Substitutions in an antibody Fv against bacterial ribosomal protein bS18

The target, small ribosomal subunit protein bS18: MQKKRKPRKLPPVKTNDPFVKAGTQPTYKQPEELAPYLSDRGKIMPKSRTGLTAKTQRRLAREVKRARHLALLPFVSGQR

The starting antibody, heavy-chain and light-chain variable domains: VH: EVQLLESGGDLIQPGGSLRLSCAASGVTLSDYMMSWVRQAPGKGLEWVSIIFGAGSTRYADSVKGRFTISRDNSKNTLYLQMHSLRAEDTAVYYCARFLGASGMDVWGKGTTVTVSS VL: DIVMTQSPSFLSASVGDRVTITCRASQGVQFVLAWYQQKPGKAPKLLIQAADTLKSGVPSRFSGSGSGTEFTLTISSLQPEDFATYYCQQIFRLPYTFGQGTKVEIK

Predicted starting complex, target first:
Amino acid sequence: MQKKRKPRKLPPVKTNDPFVKAGTQPTYKQPEELAPYLSDRGKIMPKSRTGLTAKTQRRLAREVKRARHLALLPFVSGQR
Amino acid sequence: EVQLLESGGDLIQPGGSLRLSCAASGVTLSDYMMSWVRQAPGKGLEWVSIIFGAGSTRYADSVKGRFTISRDNSKNTLYLQMHSLRAEDTAVYYCARFLGASGMDVWGKGTTVTVSS
Amino acid sequence: DIVMTQSPSFLSASVGDRVTITCRASQGVQFVLAWYQQKPGKAPKLLIQAADTLKSGVPSRFSGSGSGTEFTLTISSLQPEDFATYYCQQIFRLPYTFGQGTKVEIK
């Protein structure tokens, strides 16, 4: 019988990355696809909540910063 | 404390135009995404429009080409310019701060638009 | 458009009852769903963020659960101030549609 690993204390959410399923990537050109991953302070939600792959999560972070620079998303107060 | 206050709702004939205003206090509107949501009498909530950033606005299909969301950062005020109004546009219009996955956390009191002959 | 369907549309309940409202999405919306309470003549009030996160200041008798296409709002012990209409909203894809609402009335 194979020994089960203890899961990390994170997250109950299944990984079901919609960008992977669609064969796409997050892009600053579509802020409506980025906004679902922002929290109450405008910060990017952690991977444990987003359910994105590590690759998609890193891309999301870069594209959100790019969108902010281009005035397609707002800056978080106190971050530039 | 963050407060939003809508104004500009009126009784108007079909085909008319109105501009709704949403004055904000306790918050800098340009730091946030902002949305308009409406509610027809006795009906549910309907998302109308959103501004994500200065260069990015989106609209419900029912209002595309007729409504324009904008804001004036110097006045800290959000606007909804409405043209070619129809009876089905009759509703209470709310402005709301949009926090992405966290939903719409601050709402104004609403302003009433009535479109009738 | 992603259609959000609430069940039931109307319910009658007594103070102290456990109330469950469901919200079904026509397509998966992952965790990106909010719940709102609205009393007559008032603006909606945010209760639940991101499917399961209670907004600060909201009583702990409210809870949310679900992901993908099925979500629930639960009131563990209904209070007099909870008689209102409740809406879910998906925030995953434009347009950010609401459910049709669930009106909770005193039995």

Residues are numbered sequentially along each chain, without an antibody numbering scheme. Nothing here was measured; every structure and every effect on binding is a prediction.

The site combined short helical stretches with loops. The heavy-chain CDR-H2 lay against target P31, E32, A35 and A71 to L73, while CDR-H3 reached target L38, D40 and M45. The light-chain loops covered target N16, P18, E32, E33, P36, Y37, M45, R49 and T50. Each trial was built on the best design so far and compared with it, and a substitution was carried forward only if it was predicted to boost binding.

1. Heavy-chain F52W enlarged a CDR-H2 phenylalanine that packed against target P31, E32, A35 and L73. It was predicted to diminish binding sharply. The variant could not be placed on the target with confidence. The phenyl ring probably filled the available space already, leaving too little room for an indole.

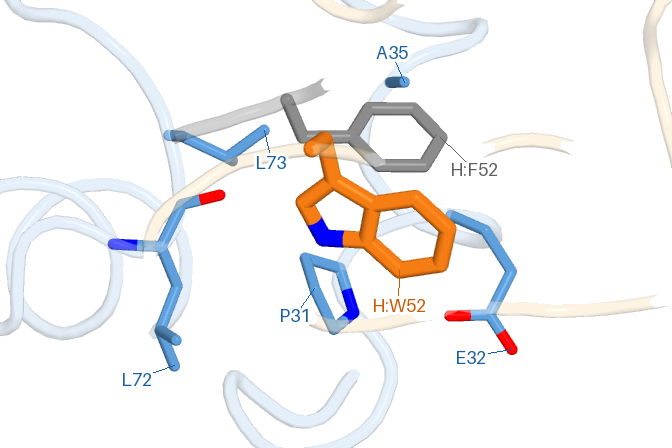
Heavy-chain F52W beside target P31, E32, A35, L72 and L73, with the old side chain gray, the new one orange and target residues blue. Only one of the repeated predictions is pictured each time, with dashes for its possible hydrogen bonds; the text counts only contacts that most of the models share.

2. Heavy-chain D31R reversed the charge of a CDR-H1 residue that only grazed target P74, F75 and S77. This was predicted to boost binding, and it was carried forward. The arginine made the same glancing contacts. Elsewhere, heavy-chain R58 gained a hydrogen bond to the target K29 backbone and packing on target E32, and light-chain Q30 gained packing on target Y37. The local contacts do not explain the gain, though shedding an acid may help against a target so rich in lysine and arginine.

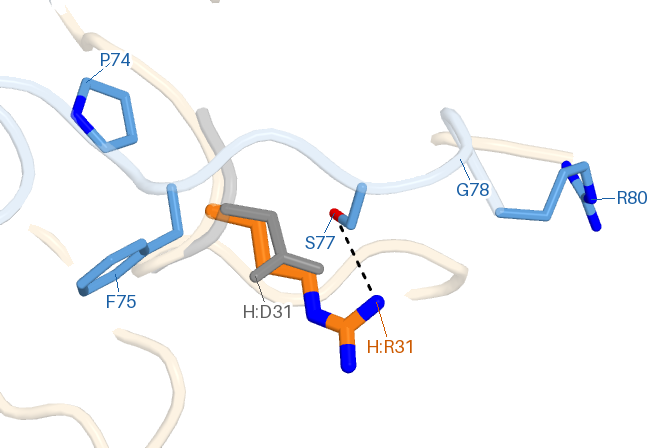
Heavy-chain D31R with target P74, F75, S77, G78 and R80.

3. Heavy-chain S102T added a methyl group to a CDR-H3 serine that rested on target D40 and hydrogen-bonded to its backbone. Predicted binding hardly moved. The threonine lost the bond and merely brushed target S39 and D40, suggesting that this bond contributed little.

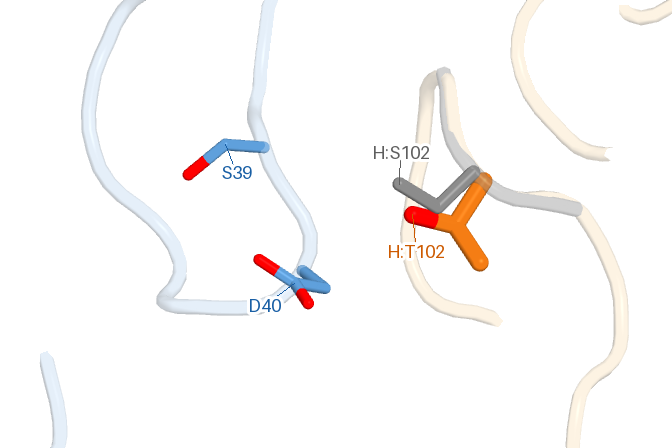
Heavy-chain S102T with target S39 and D40.

4. Light-chain R93Y replaced a CDR-L3 arginine that lay against target E33 and formed a salt bridge with it. The change was predicted to diminish binding greatly, and no reliable pose emerged. Tyrosine can pack and hydrogen-bond, but it cannot balance a carboxylate's charge, so loss of the ion pair was the likely cause.

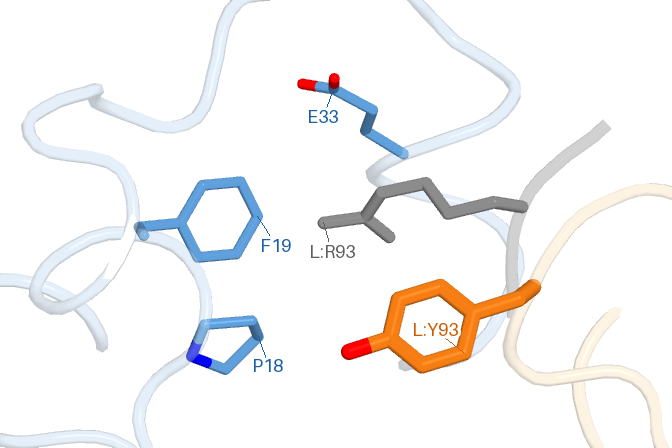
Light-chain R93Y with target P18, F19 and E33.

5. Light-chain L94Q put a polar amide in place of a CDR-L3 leucine that packed on target E32. It was predicted to diminish binding severely, leaving the binding mode uncertain. A glutamate has a nonpolar stem as well as a charged tip, and leucine may have covered that stem better than glutamine could.

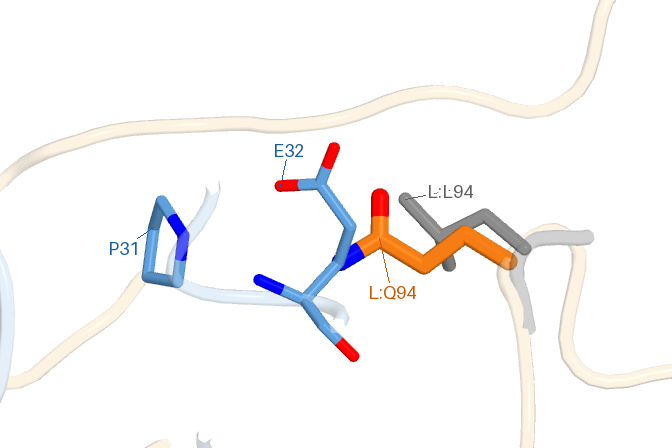
Light-chain L94Q, laid onto the earlier design's pose, with target P31 and E32.

6. Heavy-chain R97E reversed a charge at the base of CDR-H3, where the arginine had no consistent contact with the target. The swap was predicted to diminish binding by a wide margin, and the complex could not be modelled convincingly. Direct contacts offer no explanation. Arginine here often supports the conformation of CDR-H3, so the loop may have been disturbed.

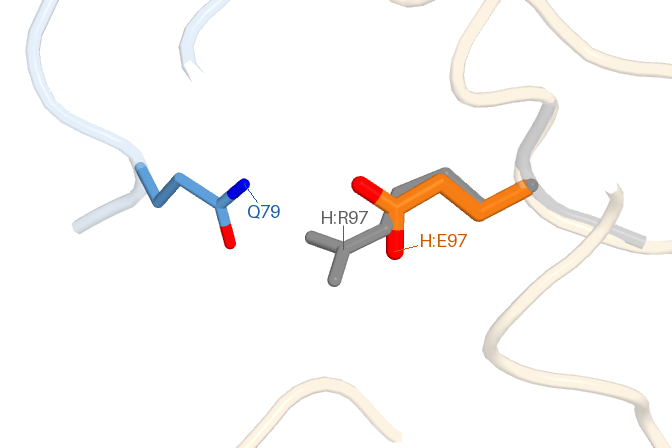
Heavy-chain R97E, laid onto the earlier design's pose, with target Q79.

7. Light-chain F31L removed a CDR-L1 ring that packed against target Y37, M45, R49 and T50. Although the position stayed hydrophobic, this was predicted to diminish binding drastically. No trustworthy pose was found. Leucine presumably lacked the reach and flat face needed to span that patch.

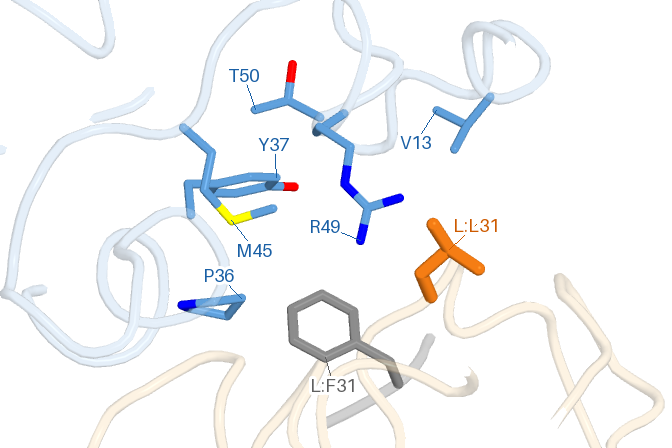
Light-chain F31L with target V13, P36, Y37, M45, R49 and T50.

8. Heavy-chain R58H shortened a CDR-H2 residue that packed on target E32, formed a salt bridge with it and hydrogen-bonded to the target K29 backbone. Histidine was predicted to diminish binding strongly. It kept the packing but neither polar interaction. Heavy-chain M33 also lost its packing on target A35, heavy-chain G55 its backbone bond to target A71, and light-chain Q30 its packing on target Y37. A shorter, mostly neutral side chain apparently could not hold the glutamate, and the wider interface loosened.

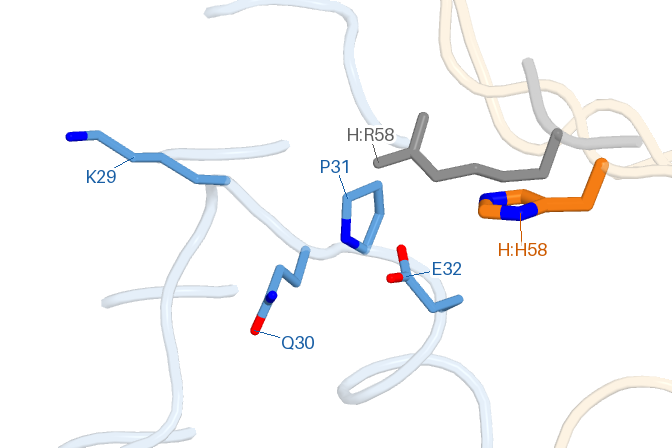
Heavy-chain R58H with target K29, Q30, P31 and E32.

9. Heavy-chain G53A added a methyl group in CDR-H2, where the glycine made only faint contact with target A71, L72 and L73. Even this small addition was predicted to diminish binding steeply, with no dependable pose. The turn may need a backbone conformation that favors glycine, or the methyl may have crowded the neighboring backbone bonds to the target.

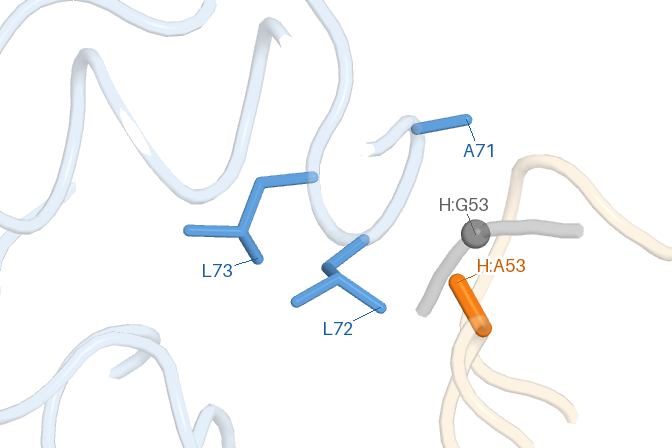
Heavy-chain G53A with target A71, L72 and L73.

10. Heavy-chain G55K put a long side chain on a CDR-H2 glycine whose backbone hydrogen-bonded to that of target A71. Lysine was predicted to boost binding, and it joined D31R in the best design so far. The backbone bond survived, and the residue now also packed on target A71. The likely benefit was added contact from the lysine's aliphatic stem, at no cost to the backbone pairing.

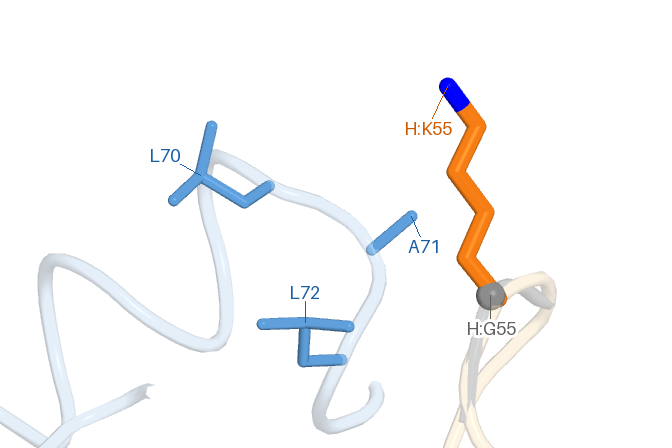
Heavy-chain G55K with target L70, A71 and L72.

11. Heavy-chain A54S added a hydroxyl to the adjacent residue, which also shared a backbone hydrogen bond with target A71. Binding was predicted to stay about the same. Serine kept the bond and added nothing, as one would expect if the position works mainly through its backbone.

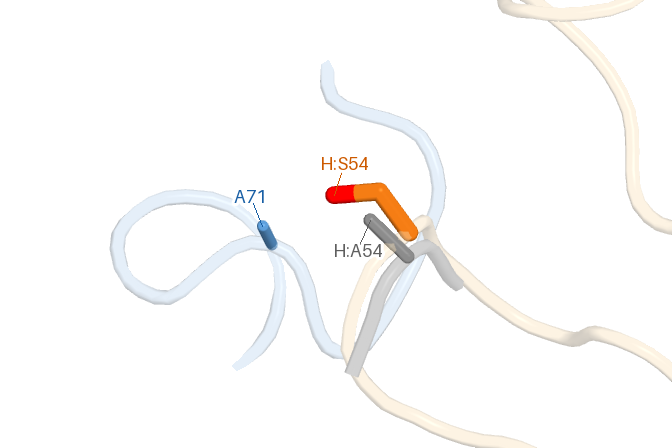
Heavy-chain A54S with target A71.

12. Heavy-chain R31Y exchanged the introduced arginine, which by now packed on target S77, for an aromatic ring. The prediction showed no appreciable change in binding. Tyrosine skimmed target P74, F75, S77 and Q79. Since a neutral residue served as well, the earlier gain probably owed more to removing aspartate than to adding positive charge.

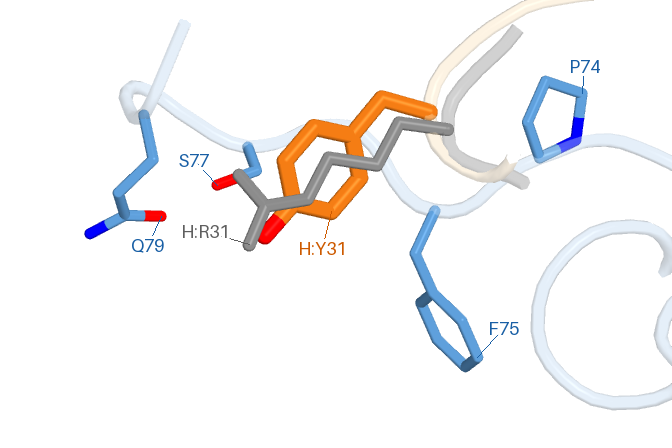
Heavy-chain R31Y with target P74, F75, S77 and Q79.

13. Light-chain I91T made a CDR-L3 residue smaller and more polar where it only just reached target P36. It was predicted to leave binding much as it was. Threonine remained marginal, while light-chain F92 gained packing on target P36. Heavy-chain A101 and S102 lost their bonds to the backbones of target L38 and D40, and light-chain R93 lost its packing on target E33. These shifts either offset one another or mattered little.

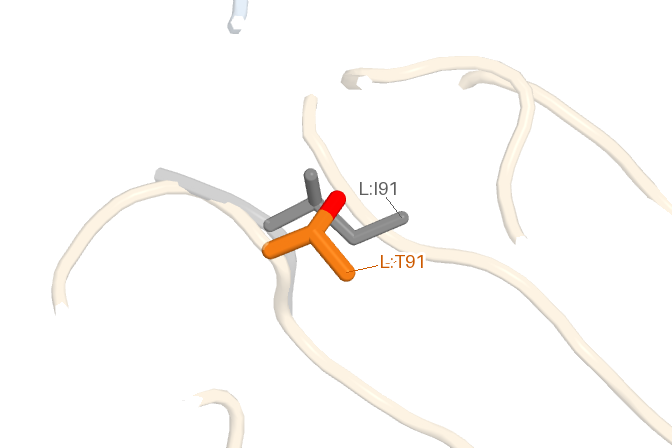
Heavy-chain and target side chains aside, a close-up of light-chain I91T, with no target residue near enough to be drawn.

14. Heavy-chain R31K kept the positive charge of the arginine that rested on target S77 but changed its shape. Lysine was predicted neither to boost nor to diminish binding noticeably. It lightly touched target P74 and F75, and heavy-chain R58 gained packing on target P31. With arginine, tyrosine and lysine faring alike, this peripheral position seemed to need no particular fit.

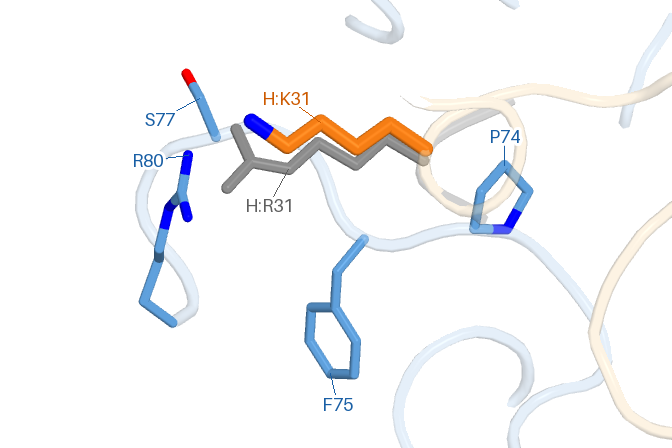
Heavy-chain R31K with target P74, F75, S77 and R80.

15. Light-chain Y96N shortened a CDR-L3 residue that hydrogen-bonded to the target E32 backbone. Predicted binding was essentially unchanged. Asparagine made no lasting target contact, and light-chain Q30 lost its packing on target Y37. The tyrosine's bond appeared dispensable, perhaps because other residues still held target E32.

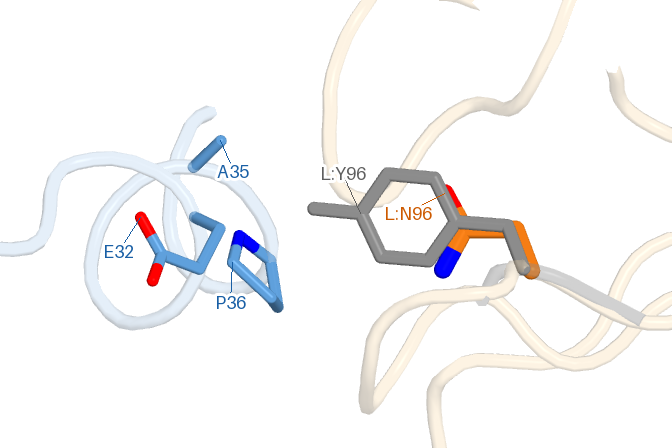
Light-chain Y96N with target E32, A35 and P36.

16. Light-chain V32Y placed a large ring where a CDR-L1 valine packed on target P36. It was predicted to diminish binding heavily. The tyrosine reached target P36, Y37 and M45, but light-chain Q30, while gaining packing on target N16, lost its packing on target P18 and its hydrogen bond to target Y37. Heavy-chain S102 also lost its bond to target D40. The ring probably won its extra contacts by displacing well-seated neighbors.

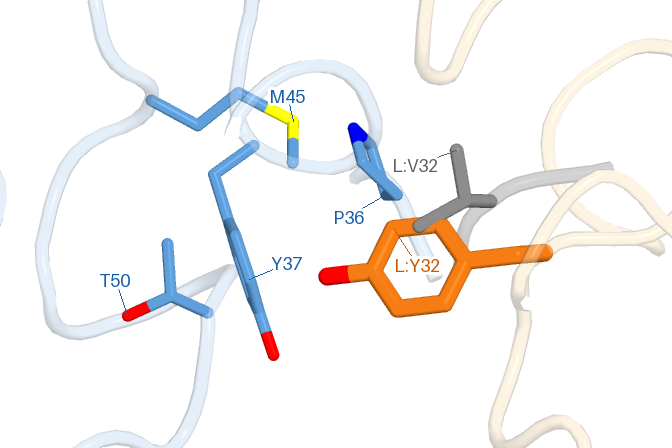
Light-chain V32Y with target P36, Y37, M45 and T50.

The best design overall was heavy-chain D31R + G55K. It had a confidently modelled interface and was predicted to boost binding greatly over the starting antibody.

Its sequence: VH: EVQLLESGGDLIQPGGSLRLSCAASGVTLSRYMMSWVRQAPGKGLEWVSIIFGAKSTRYADSVKGRFTISRDNSKNTLYLQMHSLRAEDTAVYYCARFLGASGMDVWGKGTTVTVSS VL: DIVMTQSPSFLSASVGDRVTITCRASQGVQFVLAWYQQKPGKAPKLLIQAADTLKSGVPSRFSGSGSGTEFTLTISSLQPEDFATYYCQQIFRLPYTFGQGTKVEIK

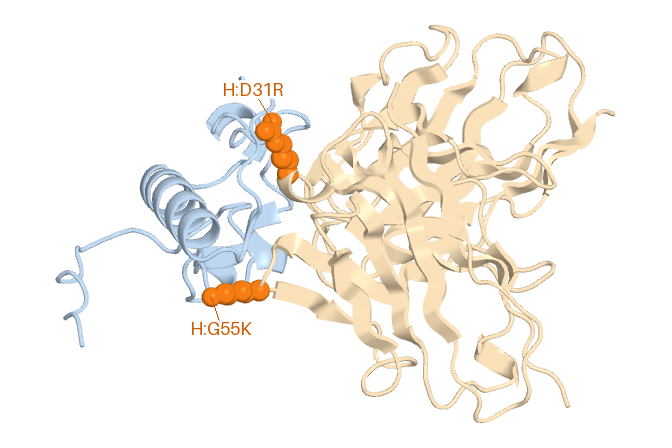
The whole final complex, with the target pale blue, the antibody pale orange and the side chains that differ from the start shown as orange spheres.

The predictions favored arginines at heavy-chain 58 and light-chain 93 to pair with target E32 and E33, with leucine at light-chain 94 against E32. They favored phenylalanine at heavy-chain 52, against target P31, E32, A35 and L73, and at light-chain 31, against target Y37, M45, R49 and T50. Light-chain 32 was better with compact valine over target P36. Heavy-chain G53 and R97 were worth keeping despite their scant target contact.

The predicted gains came from a lysine at heavy-chain 55, packing on target A71 while preserving the backbone bond, and from replacing the aspartate at heavy-chain 31. Heavy-chain 54 and 102 and light-chain 91 and 96 each tolerated the one substitution tried. The predictions argued against adding bulk at snug positions, trading away the arginines that met the target's glutamates, shrinking the light-chain 31 ring, making light-chain 94 polar, or placing acids at heavy-chain 31 or 97.